# Fitting a minibinder to a cyanobacterial glutaredoxin

A histidine sits just after a cysteine, at the start of a short helix in a glutaredoxin family protein from Cyanophyceae. That histidine is the landmark of our target site, and facing it is a 93-residue helical minibinder.

Target sequence: MKLILYTKPGCHLCEGLQEKLEQIQNDPESSCKFDLELRDITTREEWFLAYEYEVPVLFAAEETTTNGSKRQAEKPIPRPSPRIGVKKLEQMLQQYL

Starting binder: NNHISEEARRVFASMLRREIFRLAKDFRKEPGVSSEISNYLAQLKKLAKEEDMDFKLIASTLEKLEDAAEEKFPKYAKQARYLALEIDAFMNQ

Predicted starting complex, target first:
């Protein structure tokens, strides 16, 4: 499973969430197994316009193959509290695995 | 982390000042802005001009602005919320 994080340089909210996600990803005792894809909104105008005041924005994504075509099903994950603990964040993510 | 460097604080304050003035400039142009919202915008500009910027007071004022703007001006409420959250994240990094 993949998590997509929309972020931007200098965003402290974004850095805080990314650090917690990486802690979960690197925790051998965690049942949350995922790849983390970072999307810098300043590299695409459509992302910037959509997410400038929304970042960090998190999606759960699953790639499927239908008739030789790749498709990515994306579910938005509600923005967690900036002060969310790593364990509570992990618990929330399990709802989207 | 209780040790925010003077340089990091200065850089953040500079960004926050720019964003507050941008917010006040754009929001002031909207028709139907209440006196309550106008007062919060004026307070934010005053606080952002101070040499020793009070980040905590700016954040709480942005939260009040968000609440006042939420129903009629959701774009600006969202912008105010974003800035308040960035201040909290900066202060608690």
């Amino acid at each position: 499973m993949k998590l997509i994080l929309y972020t931007k340089p200098g965003c402290h909210l974004c850095e805080g969430l990314q650090e917690k996600l990486e802690q979960i990803q690197n925790d051998p005792e965690s049942s949350c197994k995922f790849d983390l894809e970072l999307r810098d909104i300043t590299t695409r105008e459509e992302w910037f316009l959509a997410y400038e005041y929304e970042v960090p924005v998190l999606f759960a994504a699953e790639e499927t193959t239908t008739n030789g075509s790749k498709r990515q099903a994306e579910k938005p994950i509600p923005r967690p509290s900036p002060r969310i603990g790593v364990k509570k964040l992990e618990q929330m993510l399990q709802q989207y695995l | 982390n209780n040790h925010i460097s003077e340089e990091a604080r200065r850089v953040f304050a500079s960004m926050l000042r720019r964003e507050i003035f941008r917010l006040a400039k754009d929001f002031r142009k909207e028709p139907g802005v209440s006196s309550e919202i106008s007062n919060y915008l004026a307070q934010l500009k005053k606080l952002a001009k101070e040499e020793d910027m009070d980040f905590k007071l700016i954040a709480s004022t942005l939260e009040k602005l968000e609440d006042a703007a939420e129903e009629k001006f959701p774009k600006y409420a969202k912008q105010a919320r974003y800035l308040a959250l960035e201040i909290d994240a900066f202060m608690n990094q």

The histidine is the target's H12. It and L13 are helical, while the rest of the site lies in loops, including C11, the stretch from E52 to V55, and R79, P82 and R83. The binder meets them mainly with its fourth helix, helped by its first.

Every structure and binding outcome here is computed, not measured. Each mutation is made in the binder, and each mutant is built on the running best and compared with it.

## A8E

Problem: A8, in the binder's first helix, has no lasting contact with the target. I'm worried A8E might wreck binding. Should I be?

Solution: No, it is predicted to enhance it. The glutamate makes no lasting contact either, so the interface doesn't explain the gain. A8E joins the running best.

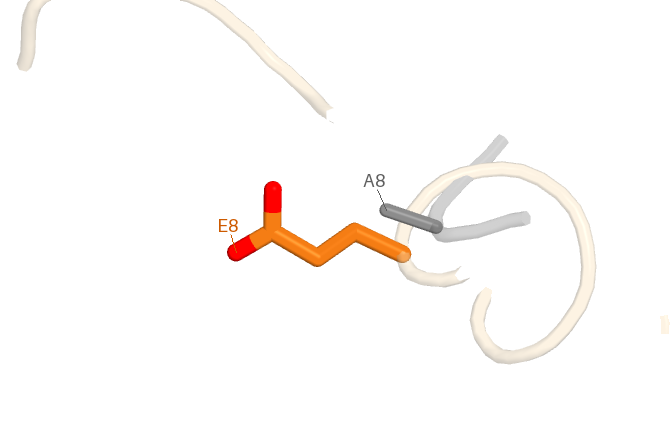
A8E, with no target residue near enough to draw; close-ups show the old side chain in gray, the new one in orange and target residues in blue. Only one of the repeated predictions is pictured each time, with dashes for its possible hydrogen bonds; the text goes by what most predictions agree on, which may be fewer bonds.

## E86M

Problem: E86, in the fourth helix, rests against the target's C11 and H12, hydrogen bonding to H12 and to the backbone of H12 and L13. Does E86M reduce affinity?

Solution: Yes, predicted affinity falls sharply, and the mutant has no reliable placement on the target. Backbone NH groups at the start of a helix welcome a carboxylate, and methionine probably cannot stand in for one. We keep E86.

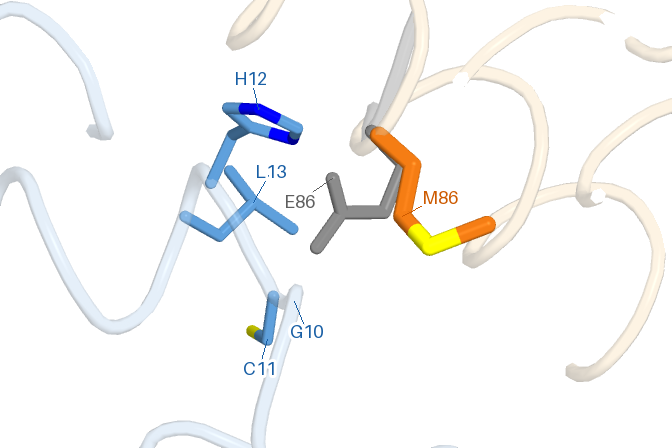
E86M overlaid on the earlier complex, beside the target's G10, C11, H12 and L13.

## L85F/Q93M

Problem: The binder's L85 lies against the target's L13, while its terminal Q93 only grazes H12. Does L85F/Q93M impair binding?

Solution: Yes, predicted binding is badly impaired, with no trustworthy complex emerging. A flat ring may fit poorly where leucine sat, though the paired change prevents us from blaming either mutation alone. Both are dropped.

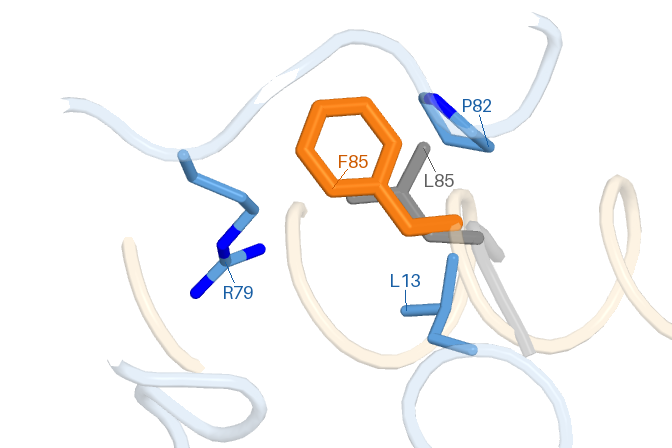
L85F with the target's L13, R79 and P82.

## Q79L

Problem: Q79, in the fourth helix, leans on the target's Y53 and hydrogen bonds to it. What consequence does Q79L have for binding?

Solution: Essentially none is predicted. Leucine loses the hydrogen bond but still lies against Y53, suggesting that nonpolar contact can suffice here. Nearby, the binder's Y82 trades the target's L13 for C11, and its D88 picks up P82. The running best retains Q79.

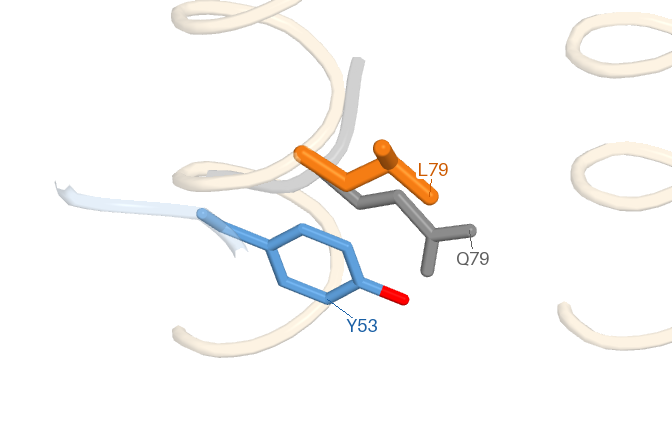
Q79L beside the target's Y53.

## L85W

Problem: The binder's L85 makes a hydrophobic contact with the target's L13. How would you characterise the binding outcome of L85W?

Solution: Predicted binding is impaired. Tryptophan still touches L13 and also reaches the target's R79, but extra contact need not mean a better fit. This spot may prefer leucine's shape to a broad ring. L85 stays.

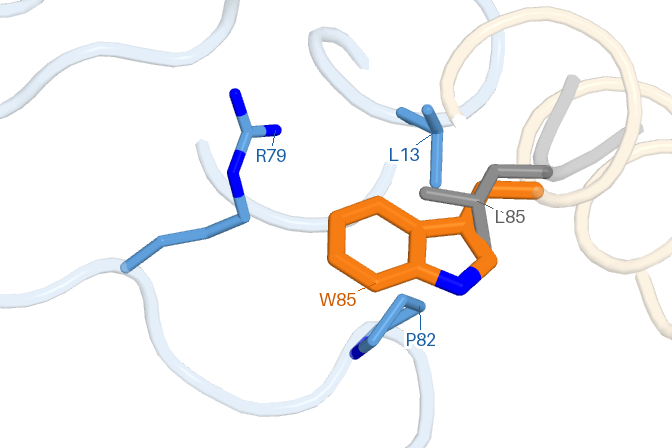
L85W among the target's L13, R79 and P82.

## F90A

Problem: F90, late in the fourth helix, sits against the target's H12. I'm worried F90A might wreck binding. Should I be?

Solution: Yes, binding is predicted to worsen. Alanine still touches H12, but a lone methyl group presumably covers much less of the histidine ring. We keep F90.

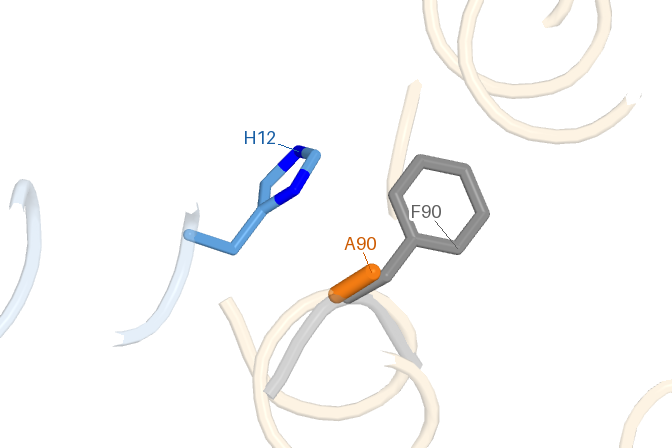
F90A next to the target's H12.

## F90L

Problem: F90L puts an aliphatic side chain in place of that same phenylalanine against the target's H12. Does it reduce affinity?

Solution: No, predicted affinity stays about level. Leucine keeps the H12 contact, and the binder's D88 gains one with the target's P82. Taken with the alanine result, this suggests that hydrophobic bulk matters more here than aromaticity. The running best is unchanged.

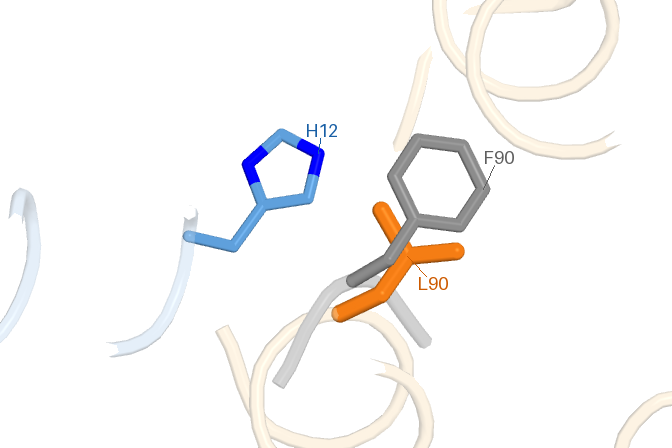
F90L next to the target's H12.

## A84S

Problem: A84 belongs to the fourth helix but has no persistent contact with the target. Does A84S impair binding?

Solution: No, it improves predicted binding. Serine also stays off the target, while the binder's D88 settles against P82 and its Y82 loses touch with L13. Similar shifts accompanied Q79L without any benefit, so the cause remains unclear. A84S is carried forward.

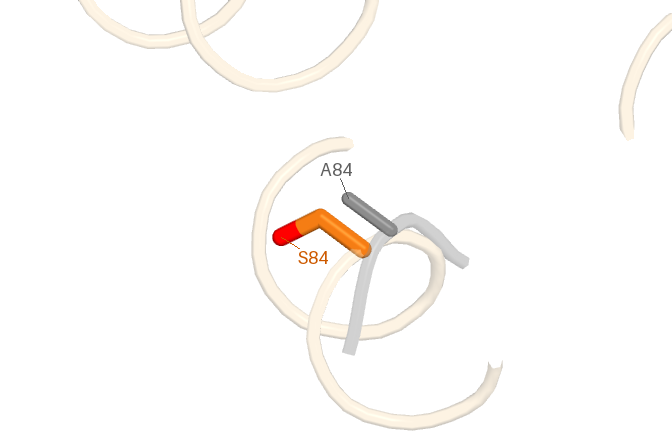
A84S, with no target residue close enough to show.

## E19L

Problem: E19, in the first helix, only brushes the target's Y53. What consequence does E19L have for binding?

Solution: Modelled binding becomes much weaker. Leucine hardly touches Y53 either, but the interface rearranges. The binder's M15 now meets the target's E52 and Y53, with a backbone hydrogen bond to the latter. Meanwhile F12 leaves the target's H12, K78 stops resting on E54, and Q79 loses its hydrogen bond to Y53. The glutamate may help maintain the original seating, and we keep it.

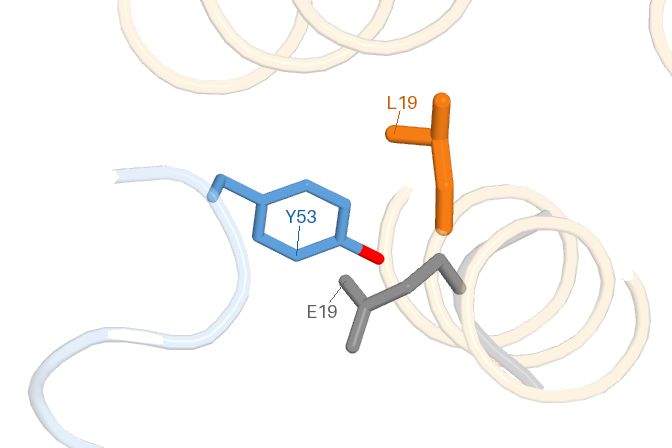
E19L near the target's Y53, with the old binder overlaid on the new complex.

## K78E/N92Y

Problem: In the fourth helix, K78 lies along the target's Y53 and E54 and forms a salt bridge with E54. N92 just skims the target's R83. How would you characterise the binding outcome of K78E/N92Y?

Solution: Predicted binding is severely impaired, and no dependable arrangement is found. Glutamate at 78 would face the negative E54, turning attraction into repulsion, although the tyrosine could also contribute. Neither mutation is kept.

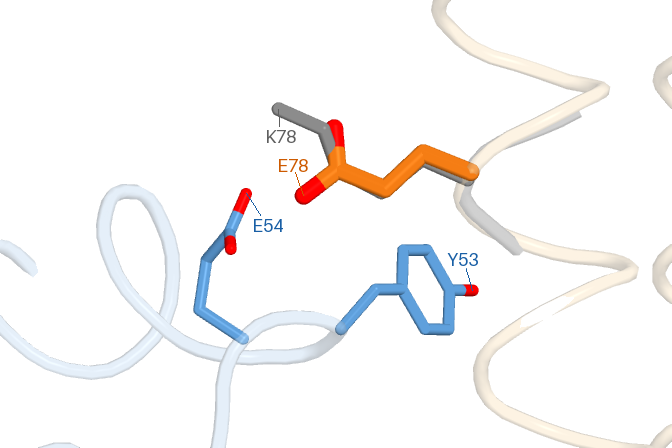
K78E superimposed on the earlier complex, with the target's Y53 and E54.

## K78F/D88L

Problem: The binder's K78 pairs with the target's E54, while its D88 pairs with R83 and touches P82. I'm worried K78F/D88L might wreck binding. Should I be?

Solution: Yes, binding is predicted to worsen greatly, leaving the binder's position uncertain. Neither hydrophobic replacement can form a salt bridge, which is a plausible cause, but we cannot separate their effects. Both charged residues stay.

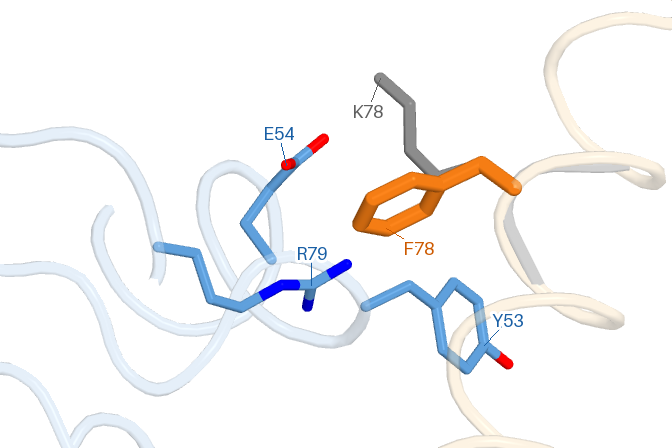
K78F overlaid on the earlier complex, near the target's Y53, E54 and R79.

## E19Y/E86R

Problem: The binder's E19 sits at the fringe of the target's Y53, and its E86 hydrogen bonds to the backbone of H12 and L13. Does E19Y/E86R reduce affinity?

Solution: Yes, expected affinity drops steeply, with no convincing complex. Arginine offers hydrogen bond donors where the backbone probably needs an acceptor. Both positions have already suffered from losing glutamate, though, so either mutation could be responsible. We discard the pair.

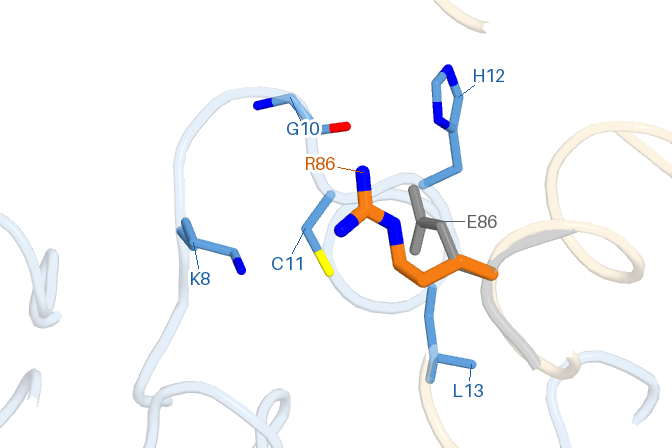
E86R laid over the earlier complex, with the target's K8, G10, C11, H12 and L13.

## Q79N

Problem: The binder's Q79 both touches and hydrogen bonds to the target's Y53. Q79N keeps the amide on a side chain one carbon shorter. Does it impair binding?

Solution: Yes, predicted binding is heavily impaired, and the binder cannot be placed with confidence. Since leucine was tolerated, the amide alone seems not to be the point. Asparagine may offer too little nonpolar surface to Y53, and it is less comfortable in a helix than either glutamine or leucine. Q79 remains.

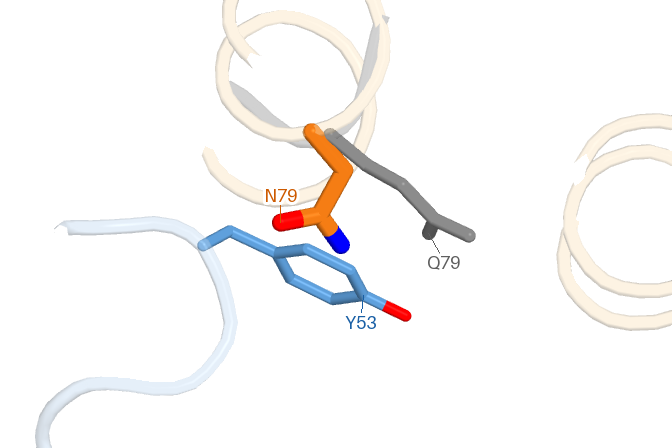
Q79N superimposed on the earlier complex, beside the target's Y53.

## R28Q/N92V

Problem: R28, in the first helix, has no regular contact with the target, and N92 makes only glancing contact with the target's R83. What consequence does R28Q/N92V have for binding?

Solution: Predicted binding becomes stronger. Q28 stays clear of the target, but V92 now nestles against R83, and the binder's R22 gains a hydrogen bond to Y53. Valine may suit the hydrocarbon part of the arginine side chain, though this mutant alone cannot assign the credit. Both mutations enter the running best.

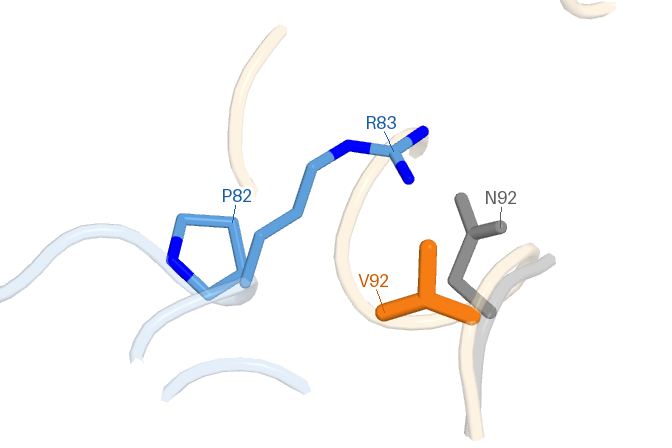
N92V with the target's P82 and R83.

## L85I

Problem: In the running best, L85 contacts the target's L13 and P82. How would you characterise the binding outcome of L85I?

Solution: Predicted binding is greatly impaired, without a credible docking arrangement. Isoleucine is the same size as leucine but branches closer to the backbone. Together with the tryptophan result, this points to a need for a particular shape, beyond simple hydrophobicity. We keep leucine.

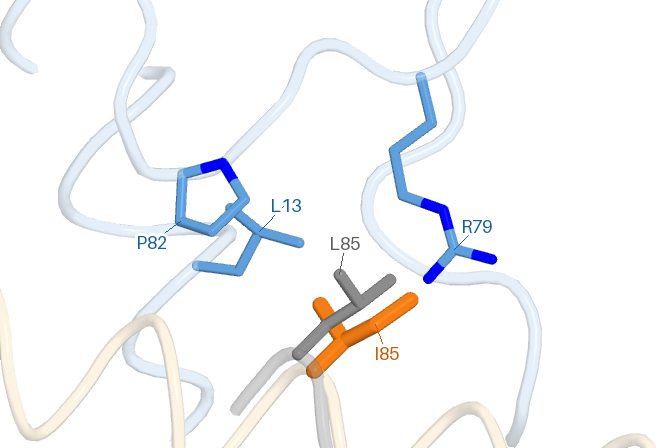
L85I among the target's L13, R79 and P82.

## Q28R/L57A

Problem: Neither Q28 nor L57, in the binder's third helix, holds a contact with the target. I'm worried Q28R/L57A might wreck binding. Should I be?

Solution: No, it seems to leave predicted binding alone, and neither new residue engages the target. Restoring arginine at no apparent cost hints that N92V drove the earlier gain, unless L57A is masking a loss. The running best stays as it is.

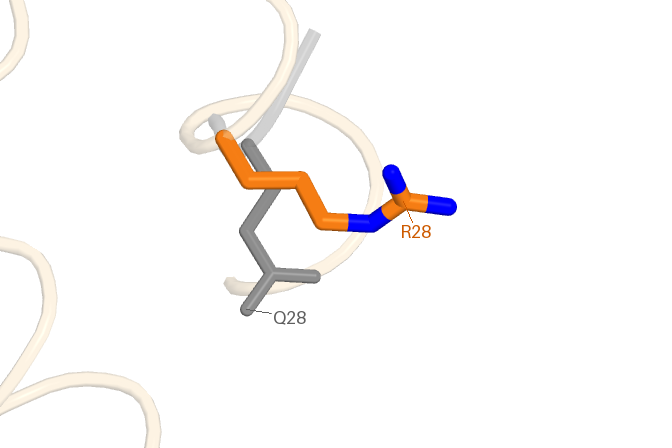
Q28R, with no target residue within drawing range.

## L57A

Problem: Now L57, which has no sustained target contact, changes by itself. Does L57A reduce affinity?

Solution: No, computed affinity stays about the same, and alanine likewise makes no lasting contact. A hidden trade-off in Q28R/L57A therefore looks unlikely, which supports N92V as the useful half of R28Q/N92V. L57A is not adopted.

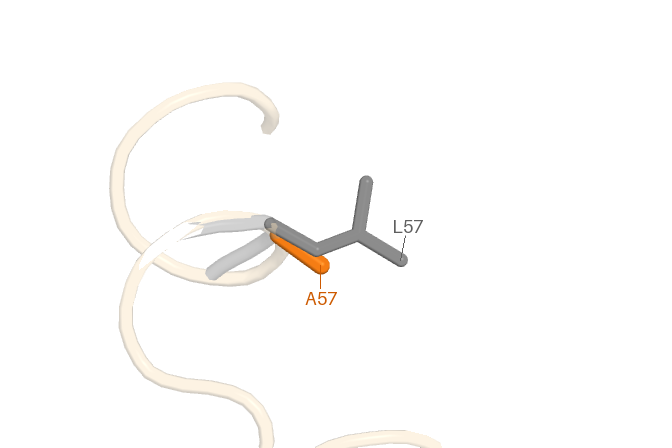
L57A, with no target residue near enough to appear.

## The final design

The best design overall carries A8E/R28Q/A84S/N92V. Its predicted binding is far better than the starting binder's, and its interface is modelled with confidence. Of the mutated residues, only V92 holds a contact with the target.

Final binder: NNHISEEERRVFASMLRREIFRLAKDFQKEPGVSSEISNYLAQLKKLAKEEDMDFKLIASTLEKLEDAAEEKFPKYAKQARYLSLEIDAFMVQ

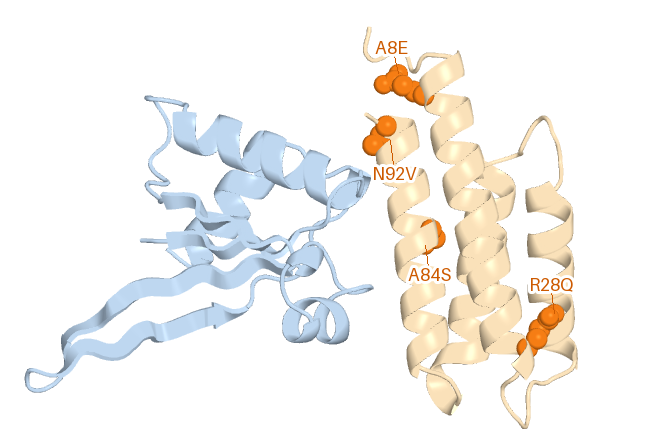
The final complex, with the target in pale blue, the binder in pale orange and the side chains changed from the start as orange spheres.

## What this target wants

At the target's H12 and L13, the predictions favor a glutamate at binder position 86 to hydrogen bond with the backbone, surrounded by hydrophobic residues. Position 85 does best with leucine, against L13 and P82. Position 90 needs bulk against H12, from phenylalanine or leucine. The binder's F12 and A89 also touch H12, although neither was varied.

At the target's Y53, they favor glutamine or leucine at position 79. The binder's Y82 and R22, both untested, add further contacts to that tyrosine.

Around the rim, the modelled charges are complementary: the binder's R22 meets E52, K78 meets E54, and D88 meets R83. These look worth preserving, though K78 and D88 were changed only in double mutants. Valine at 92 appears to add useful packing against R83.

The predictions argue against replacing E86 or the seemingly peripheral E19, putting isoleucine or tryptophan at 85, trimming 90 to alanine, or using asparagine at 79. Away from the contacts, they favor glutamate at 8 and serine at 84, for reasons the interface does not reveal.